Biochemist: The target is xanthine phosphoribosyltransferase 2 from Clostridium perfringens: MELLKDKIKKEGRVTEDNILMVDSFLNHQMDVEFFNEVGKEFKDRFKNDQIDKILTIESTGIGLGIITAQYFDNVPVVFGKKIERLPRNKREEVFNSEVYSFTKKTIYNVVVDKKFIKPGEKILIVDDFLANACAVFGLIDVVKQAGAEVVGVGIVIEKGFQSGRAHLEDKGIRVESLVTIDKIEDGEVYFK

The starting design is a 64-residue minibinder: MSQFDGLTIKELREKIKEHMSDRTVKKFNKATLTKDELKYLLWVGQNSSKPVLARVFFEILESQ

Folding the sequences together gives this model.
């Protein structure tokens, strides 16, 4: 998606540690006009697929999911909640998946109330970044527990130098990334 | 990954090695890893290929 490459070059910045920051338009301040173009692009990539529901994870994924759903016949959006500890009295009410955090170096829980995903539903998972796919695998596990189907995973920005894509492909999961970063080197972002 | 809570660090390491090449095992034996890192590595090993587990292991080392 060339529009996204241009957006990253113009409005993104790279830190001294070679970390791409997109907080100006994607994951802190959200550029609504840009999010509509993202939603149209995901629709184009999944145009031949039946999608009954969009599943994402808090926080950025909520806005992304809602705008994207407008291009998929206004299907419902459900998001996984992140909790560090699942209370025992909640375990029967939720689908729960444990997710490793590379940032915190700990395991947290992704939870979805069981009443919001039904057996046989065709699910599109969306998220802003793909790095190690930890959160995405948590969402896939939730869909599996529900007896629903993952149609695919839509990603705005893939870190192509990390393991997430290879891990998802090992499991036969369809991944559609709007841009893939090949490397970040000397303050510059290189796309595939 | 709560399914692994009853395993010791030693037990986790032995099970993870079953999913690694000999070259990766040599590096793994020398690495200091938390119990949560080991539980995640075992989960990856049970759910993905040997090349993917090795890649994830090296990414964990790079994040230290």
């Amino acid at each position: 998606m060339e529009l996204l490459k241009d957006k990253i070059k113009k409005e993104g910045r790279v830190t001294e540690d070679n970390i791409l920051m997109v907080d100006s338009f994607l994951n802190h301040q959200m550029d609504v006009e840009f999010f509509n173009e993202v939603g149209k692009e995901f629709k184009d990539r999944f145009k031949n697929d039946q999608i009954d529901k969009i599943l994402t994870i808090e926080s950025t994924g909520i806005g992304l999911g809602i705008i994207t759903a407008q291009y998929f016949d206004n299907v419902p959006v459900v998001f996984g909640k992140k909790i560090e500890r699942l209370p025992r009295n909640k375990r029967e009410e939720v689908f729960n998946s444990e997710v490793y955090s590379f940032t915190k170096k700990t395991i947290y829980n992704v939870v979805v109330d069981k009443k919001f995903i039904k057996p046989g539903e065709k699910i599109l998972i969306v998220d802003d970044f793909l790095a190690n796919a930890c959160a995405v695998f948590g969402l896939i596990d939730v869909v599996k527990q529900a007896g629903a189907e993952v149609v695919g995973v839509g990603i705005v920005i893939e870190k192509g130098f990390q393991s997430g894509r290879a891990h998802l492909e090992d499991k036969g999961i369809r991944v559609e990334s709007l841009v893939t970063i090949d490397k970040i080197e000397d303050g510059e972002v290189y796309f595939k | 990954m709560s399914q692994f809570d009853g395993l010791t660090i030693k037990e986790l390491r032995e099970k993870i090695k079953e999913h690694m090449s000999d070259r990766t095992v040599k590096k793994f034996n020398k690495a200091t890893l938390t119990k949560d890192e080991l539980k995640y590595l075992l989960w990856v090993g049970q759910n993905s290929s040997k090349p993917v587990l090795a890649r994830v292991f090296f990414e964990i080392l790079e994040s230290q």

Where do they meet?

Structural biologist: The target offers a strand and loop region from E98 to I107, a patch around N132, C134 and F137, and a loop and helix from F161 to K171. The binder's N-terminus lies against the strands, its helix 3 reaches from there to target H167, and its helix 4 runs past target A166, S163 and F102. All structures and effects on binding here are a model's presumably reasonable guesses, not measurements.

Biochemist: What does N47H do in the binder's helix 3?

Structural biologist: It is predicted to be neutral, so the starting design remains the running best. N47 only grazes target K171, which suggests there is little to lose. The histidine cannot be placed reliably.

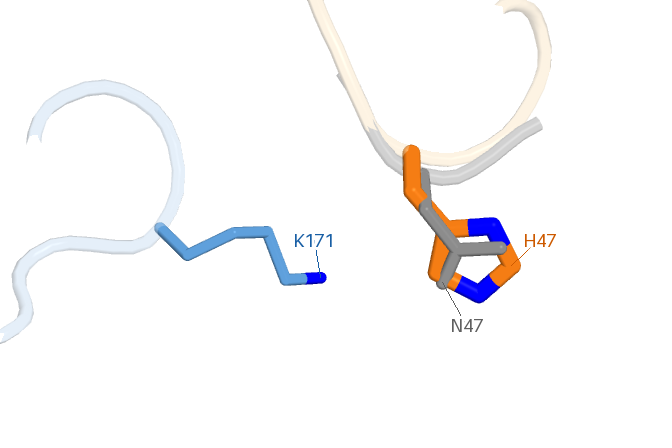
N47H near target K171, with the old side chain in gray, the new one in orange and the target in blue. Dashes in these pictures mark polar contacts in a single prediction; the text follows the consensus of the predictions, so the two can differ.

Biochemist: And R55T, in helix 4?

Structural biologist: This is also predicted to be neutral and is not kept. The arginine hydrogen-bonds to the backbone of target Q162 and rests against S163. Threonine retains only the S163 contact, so that hydrogen bond seems dispensable.

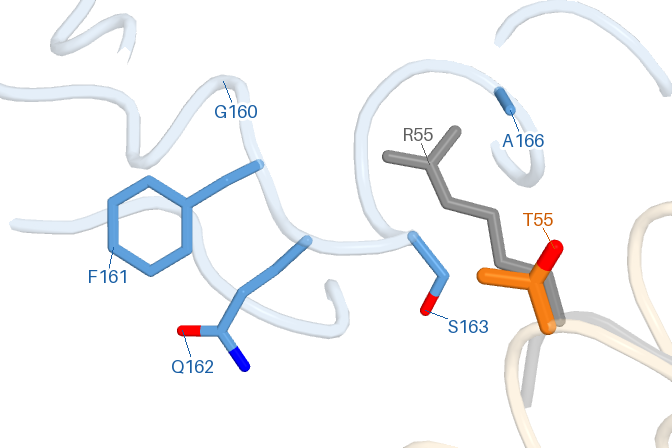
R55T beside target F161, Q162, S163 and A166.

Biochemist: What about E37K in helix 3 with S48T in the following loop?

Structural biologist: That variant is a poorer predicted binder and is dropped. Binder E37 lies against target Y100, and S48 hydrogen-bonds to target H167. Neither replacement has a dependable position, and I can't say which causes the loss.

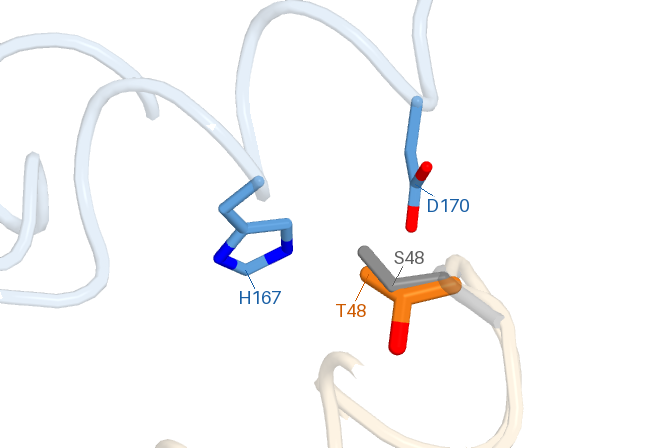
S48T near target H167 and D170, with the variant laid onto the earlier design's pose.

Biochemist: How does V44F fare in helix 3?

Structural biologist: It is predicted to be deleterious, so valine stays. V44 sits against target H167. A phenyl ring may be too bulky there, although its placement is too uncertain to show that.

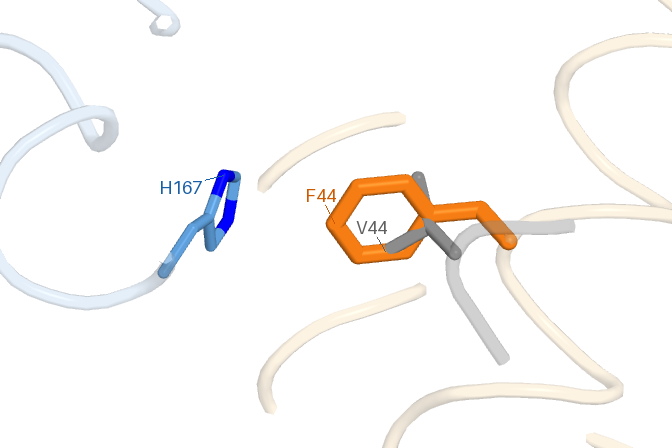
V44F next to target H167.

Biochemist: And V44H together with M1I at the N-terminus?

Structural biologist: The pair gives a poorer predicted binder and is set aside. M1 touches target E98, V99 and I107, and its backbone hydrogen-bonds to E98. Branched isoleucine might fit less well, or another ring at 44 might crowd target H167, but the model settles the position of neither.

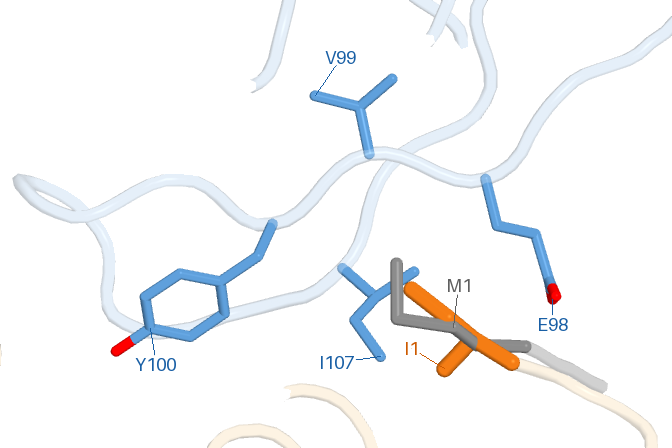
M1I beside target E98, V99, Y100 and I107.

Biochemist: What happens with W43F, in helix 3?

Structural biologist: The substitution is predicted to be neutral, and tryptophan stays. W43 lies against target F137 and H167, whereas phenylalanine makes no lasting contact. Hydrogen bonds from binder S48 to target H167 and from S49 to D170 also go. The backbone of binder N47 gains one to target K171, which may partly compensate.

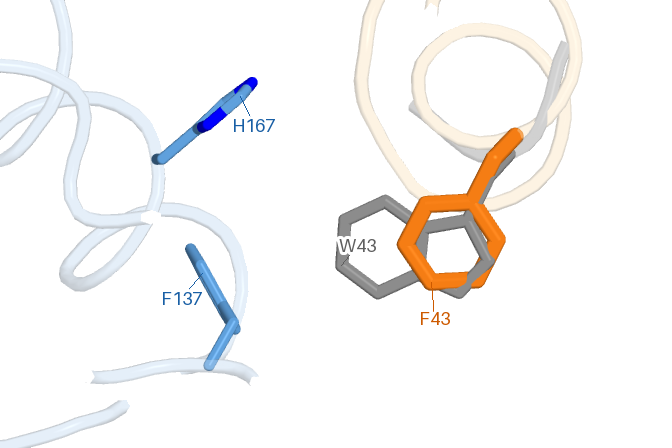
W43F with target F137 and H167.

Biochemist: What about E37A?

Structural biologist: This variant is a better predicted binder and becomes the running best. Alanine still touches target Y100, while binder I60 now reaches Y100 and Q64 meets target K105. Removing a long, charged side chain may let the binder's C-terminal end settle closer.

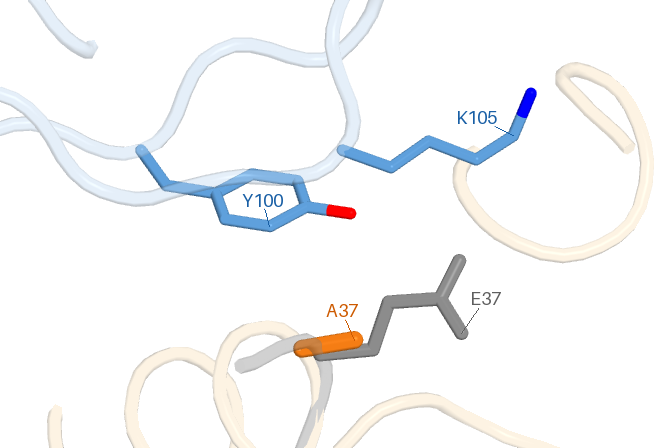
E37A near target Y100 and K105.

Biochemist: On that background, what does E59Q do in helix 4?

Structural biologist: It is predicted to be strongly deleterious and is discarded. E59 hydrogen-bonds to target N132 and to both the side chain and backbone of S163. Glutamine removes the charge and swaps an acceptor oxygen for a donor group, which probably disrupts that network, though its own position is unresolved.

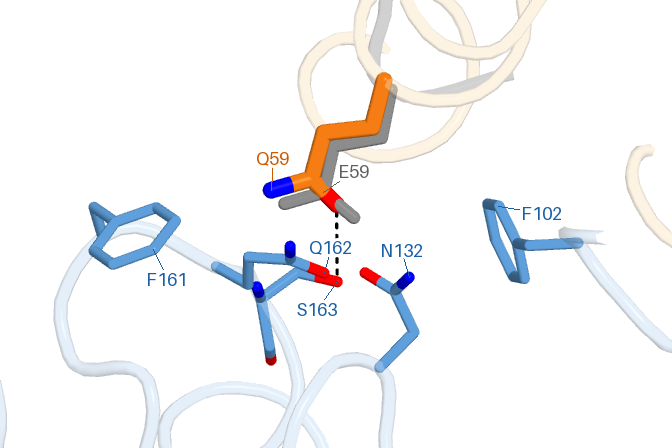
E59Q among target F102, N132, Q162 and S163.

Biochemist: And S48G with R55K?

Structural biologist: Together they make a far better predicted binder, and both join E37A in the running best. Glycine gives up the serine's hydrogen bond to target H167, but binder N47 now bonds to H167 through its backbone and also to target K171. R55 by this stage only leans on target S163, whereas lysine adds contact with Q162 and a hydrogen bond to the F161 backbone. Glycine may free the loop to reposition N47, but neither substitution can be credited alone.

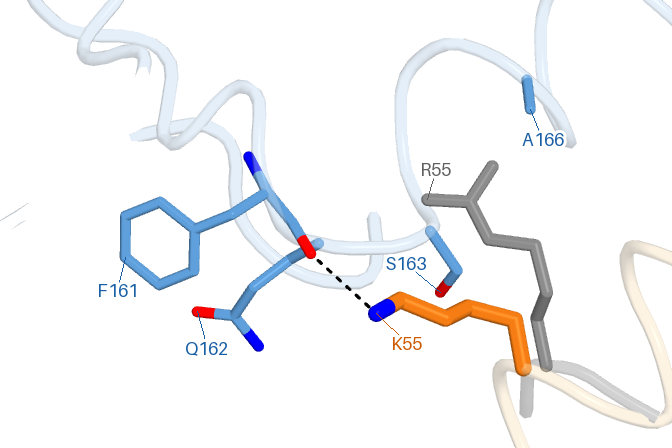
R55K beside target F161, Q162, S163 and A166.

Biochemist: What does S49R do in that same binder loop?

Structural biologist: The result is a far poorer predicted binder, so serine stays. S49 hydrogen-bonds to target D170 through both backbone and side chain. Arginine merely touches D170, and binder N47 loses its backbone bond to target H167. An opposite charge apparently cannot replace the geometry of a short hydroxyl side chain.

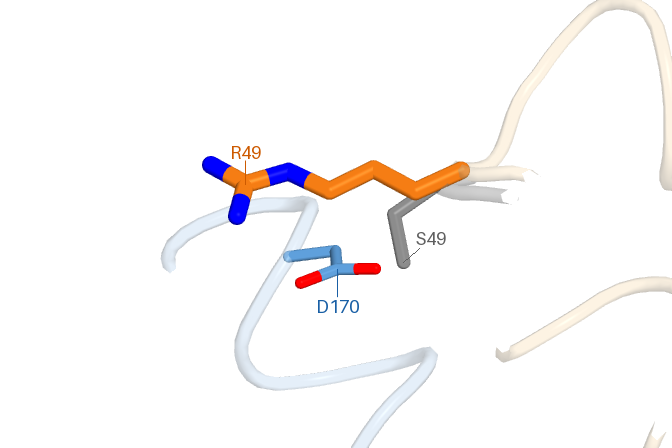
S49R next to target D170.

Biochemist: How about D36A in helix 3 with V52A in helix 4?

Structural biologist: The combination is predicted to be strongly deleterious and is not kept. A36 touches target Y100, T106 and I107 but lacks the aspartate's hydrogen bond to the I107 backbone. A52 loses the valine's contacts with target A166 and H167. Binder W43 and V44 also come away from the target, and either substitution could be responsible.

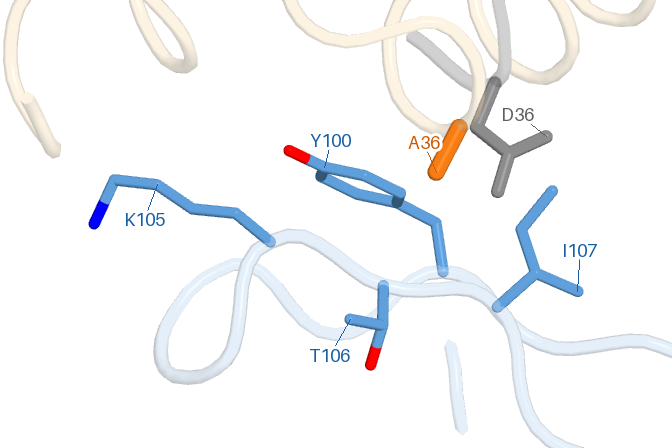
D36A among target Y100, K105, T106 and I107.

Biochemist: And W43Y?

Structural biologist: It is a far poorer predicted binder, so W43 remains. Tyrosine loses contact with target F137 and H167, binder N47 loses its bonds to H167 and K171, and S49 loses one to D170. Phenylalanine also lost the ring contacts yet was neutral in the starting design, so the added hydroxyl or the changed background may account for the difference.

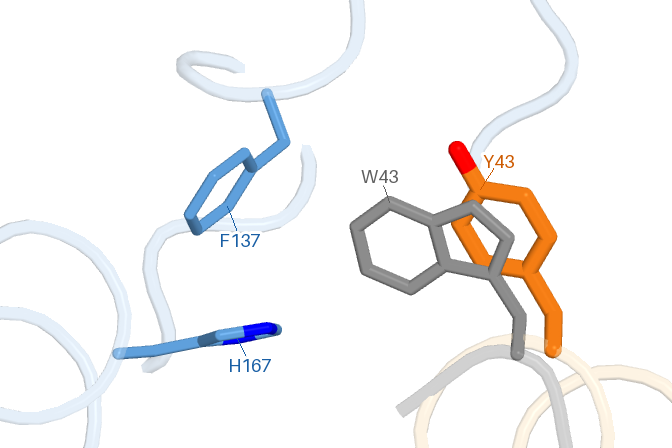
W43Y with target F137 and H167.

Biochemist: What about D36E?

Structural biologist: This is predicted to be highly deleterious and is dropped. Glutamate still meets target T106 and I107, but the hydrogen bond to the I107 backbone disappears, as does binder K39's contact with I107. The charge is unchanged, so side-chain length seems to be what matters.

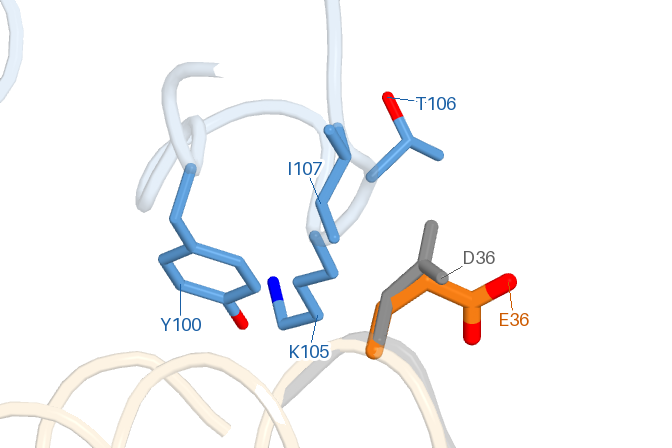
D36E near target Y100, K105, T106 and I107.

Biochemist: What of M1H and Q64Y, at the binder's two ends?

Structural biologist: They give a much poorer predicted binder, and neither is kept. H1 preserves the backbone bond to target E98 and touches I107, but no longer nestles against E98 and V99. Y64 meets target K105, as glutamine does. The lost contacts point toward position 1, though no variant isolates it.

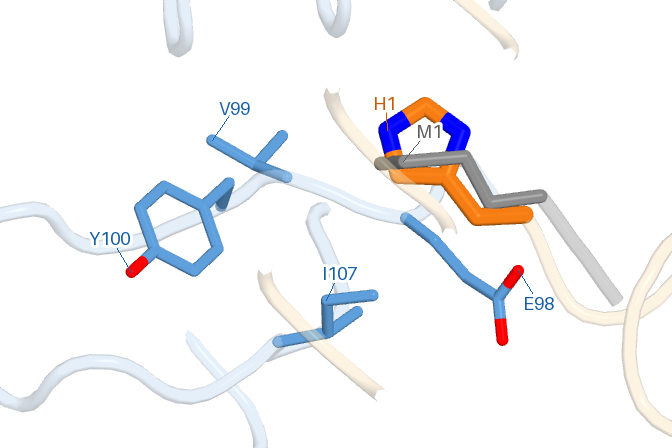
M1H beside target E98, V99, Y100 and I107.

Biochemist: How does V52E fare?

Structural biologist: It is predicted to be strongly deleterious, so valine stays. Glutamate touches target H167 but loses A166. Binder W43 also separates from target F137 and H167, and M1 from V99. A charge in this small hydrophobic contact probably unsettles the wider interface.

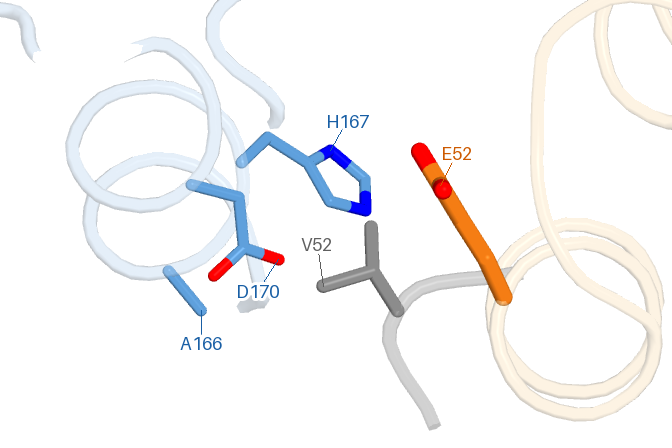
V52E near target A166, H167 and D170.

Biochemist: And K55E?

Structural biologist: That variant is a far poorer predicted binder, and lysine is retained. Glutamate keeps only the contact with target S163 and cannot donate lysine's hydrogen bond to the F161 backbone. Binder N47 also loses its bond to target H167. Since threonine was tolerated earlier, the negative charge may add to the cost, perhaps by repelling nearby binder E59.

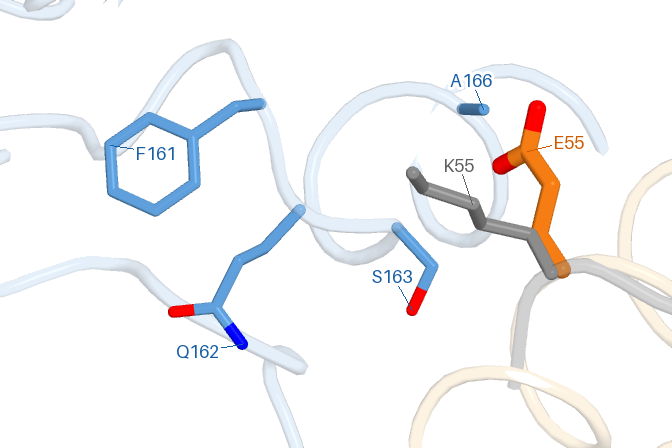
K55E beside target F161, Q162, S163 and A166.

Biochemist: What does T34N do, in the loop before helix 3?

Structural biologist: It is predicted to be beneficial and enters the running best. Threonine only brushes target K105, whereas asparagine hydrogen-bonds to its backbone. The amide's longer reach plausibly makes that possible.

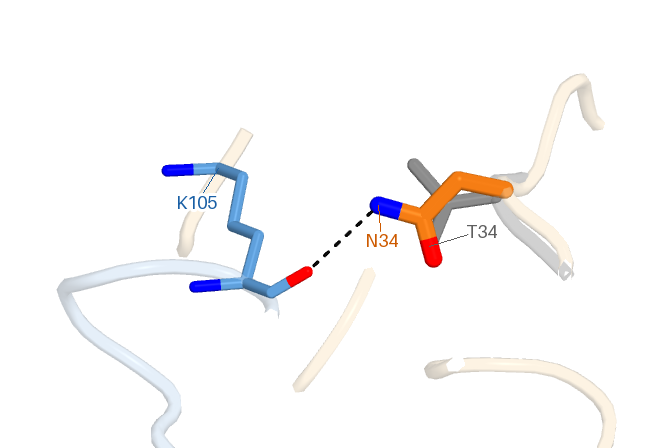
T34N next to target K105.

Biochemist: And L12I, in helix 1?

Structural biologist: It is predicted to be neutral, so leucine stays. Neither side chain consistently touches the target, and this conservative swap presumably leaves the fold intact.

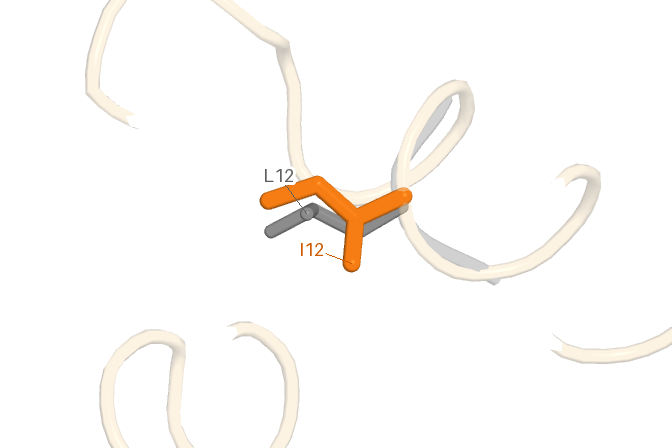
L12I, with no target residue close enough to be drawn.

Biochemist: Which design is best overall?

Structural biologist: The one carrying T34N, E37A, S48G and R55K. It is a far better predicted binder than the start, with a confidently modelled interface: MSQFDGLTIKELREKIKEHMSDRTVKKFNKATLNKDALKYLLWVGQNGSKPVLAKVFFEILESQ

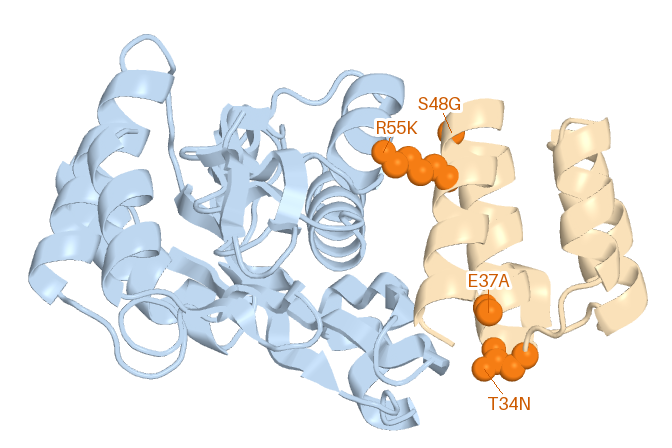
The final complex, with the target in pale blue, the binder in pale orange and the side chains that differ from the start as orange spheres.

Biochemist: So what does this target want from a binder?

Structural biologist: The predictions favor polar side chains whose length and chemistry match the target's exposed backbone: binder N34 for target K105, D36 for I107, K55 for F161, and E59 for S163, with E59 also bonding to N132. They favor a small alanine at 37 against target Y100, serine at 49 for target D170, and glycine at 48, at least alongside K55.

The modelled hydrophobic contacts come from binder M1 on the target's strands, W43 on F137 and H167, and the compact V44 and V52 around H167. Binder Y40 and I60 cover target Y100 and F102, though neither is varied.

The predictions argue against rings at 44, tyrosine at 43, arginine at 49, and glutamate at 52 or 55. They also disfavor two seemingly mild changes, lengthening the acid at 36 and turning the acid at 59 into an amide.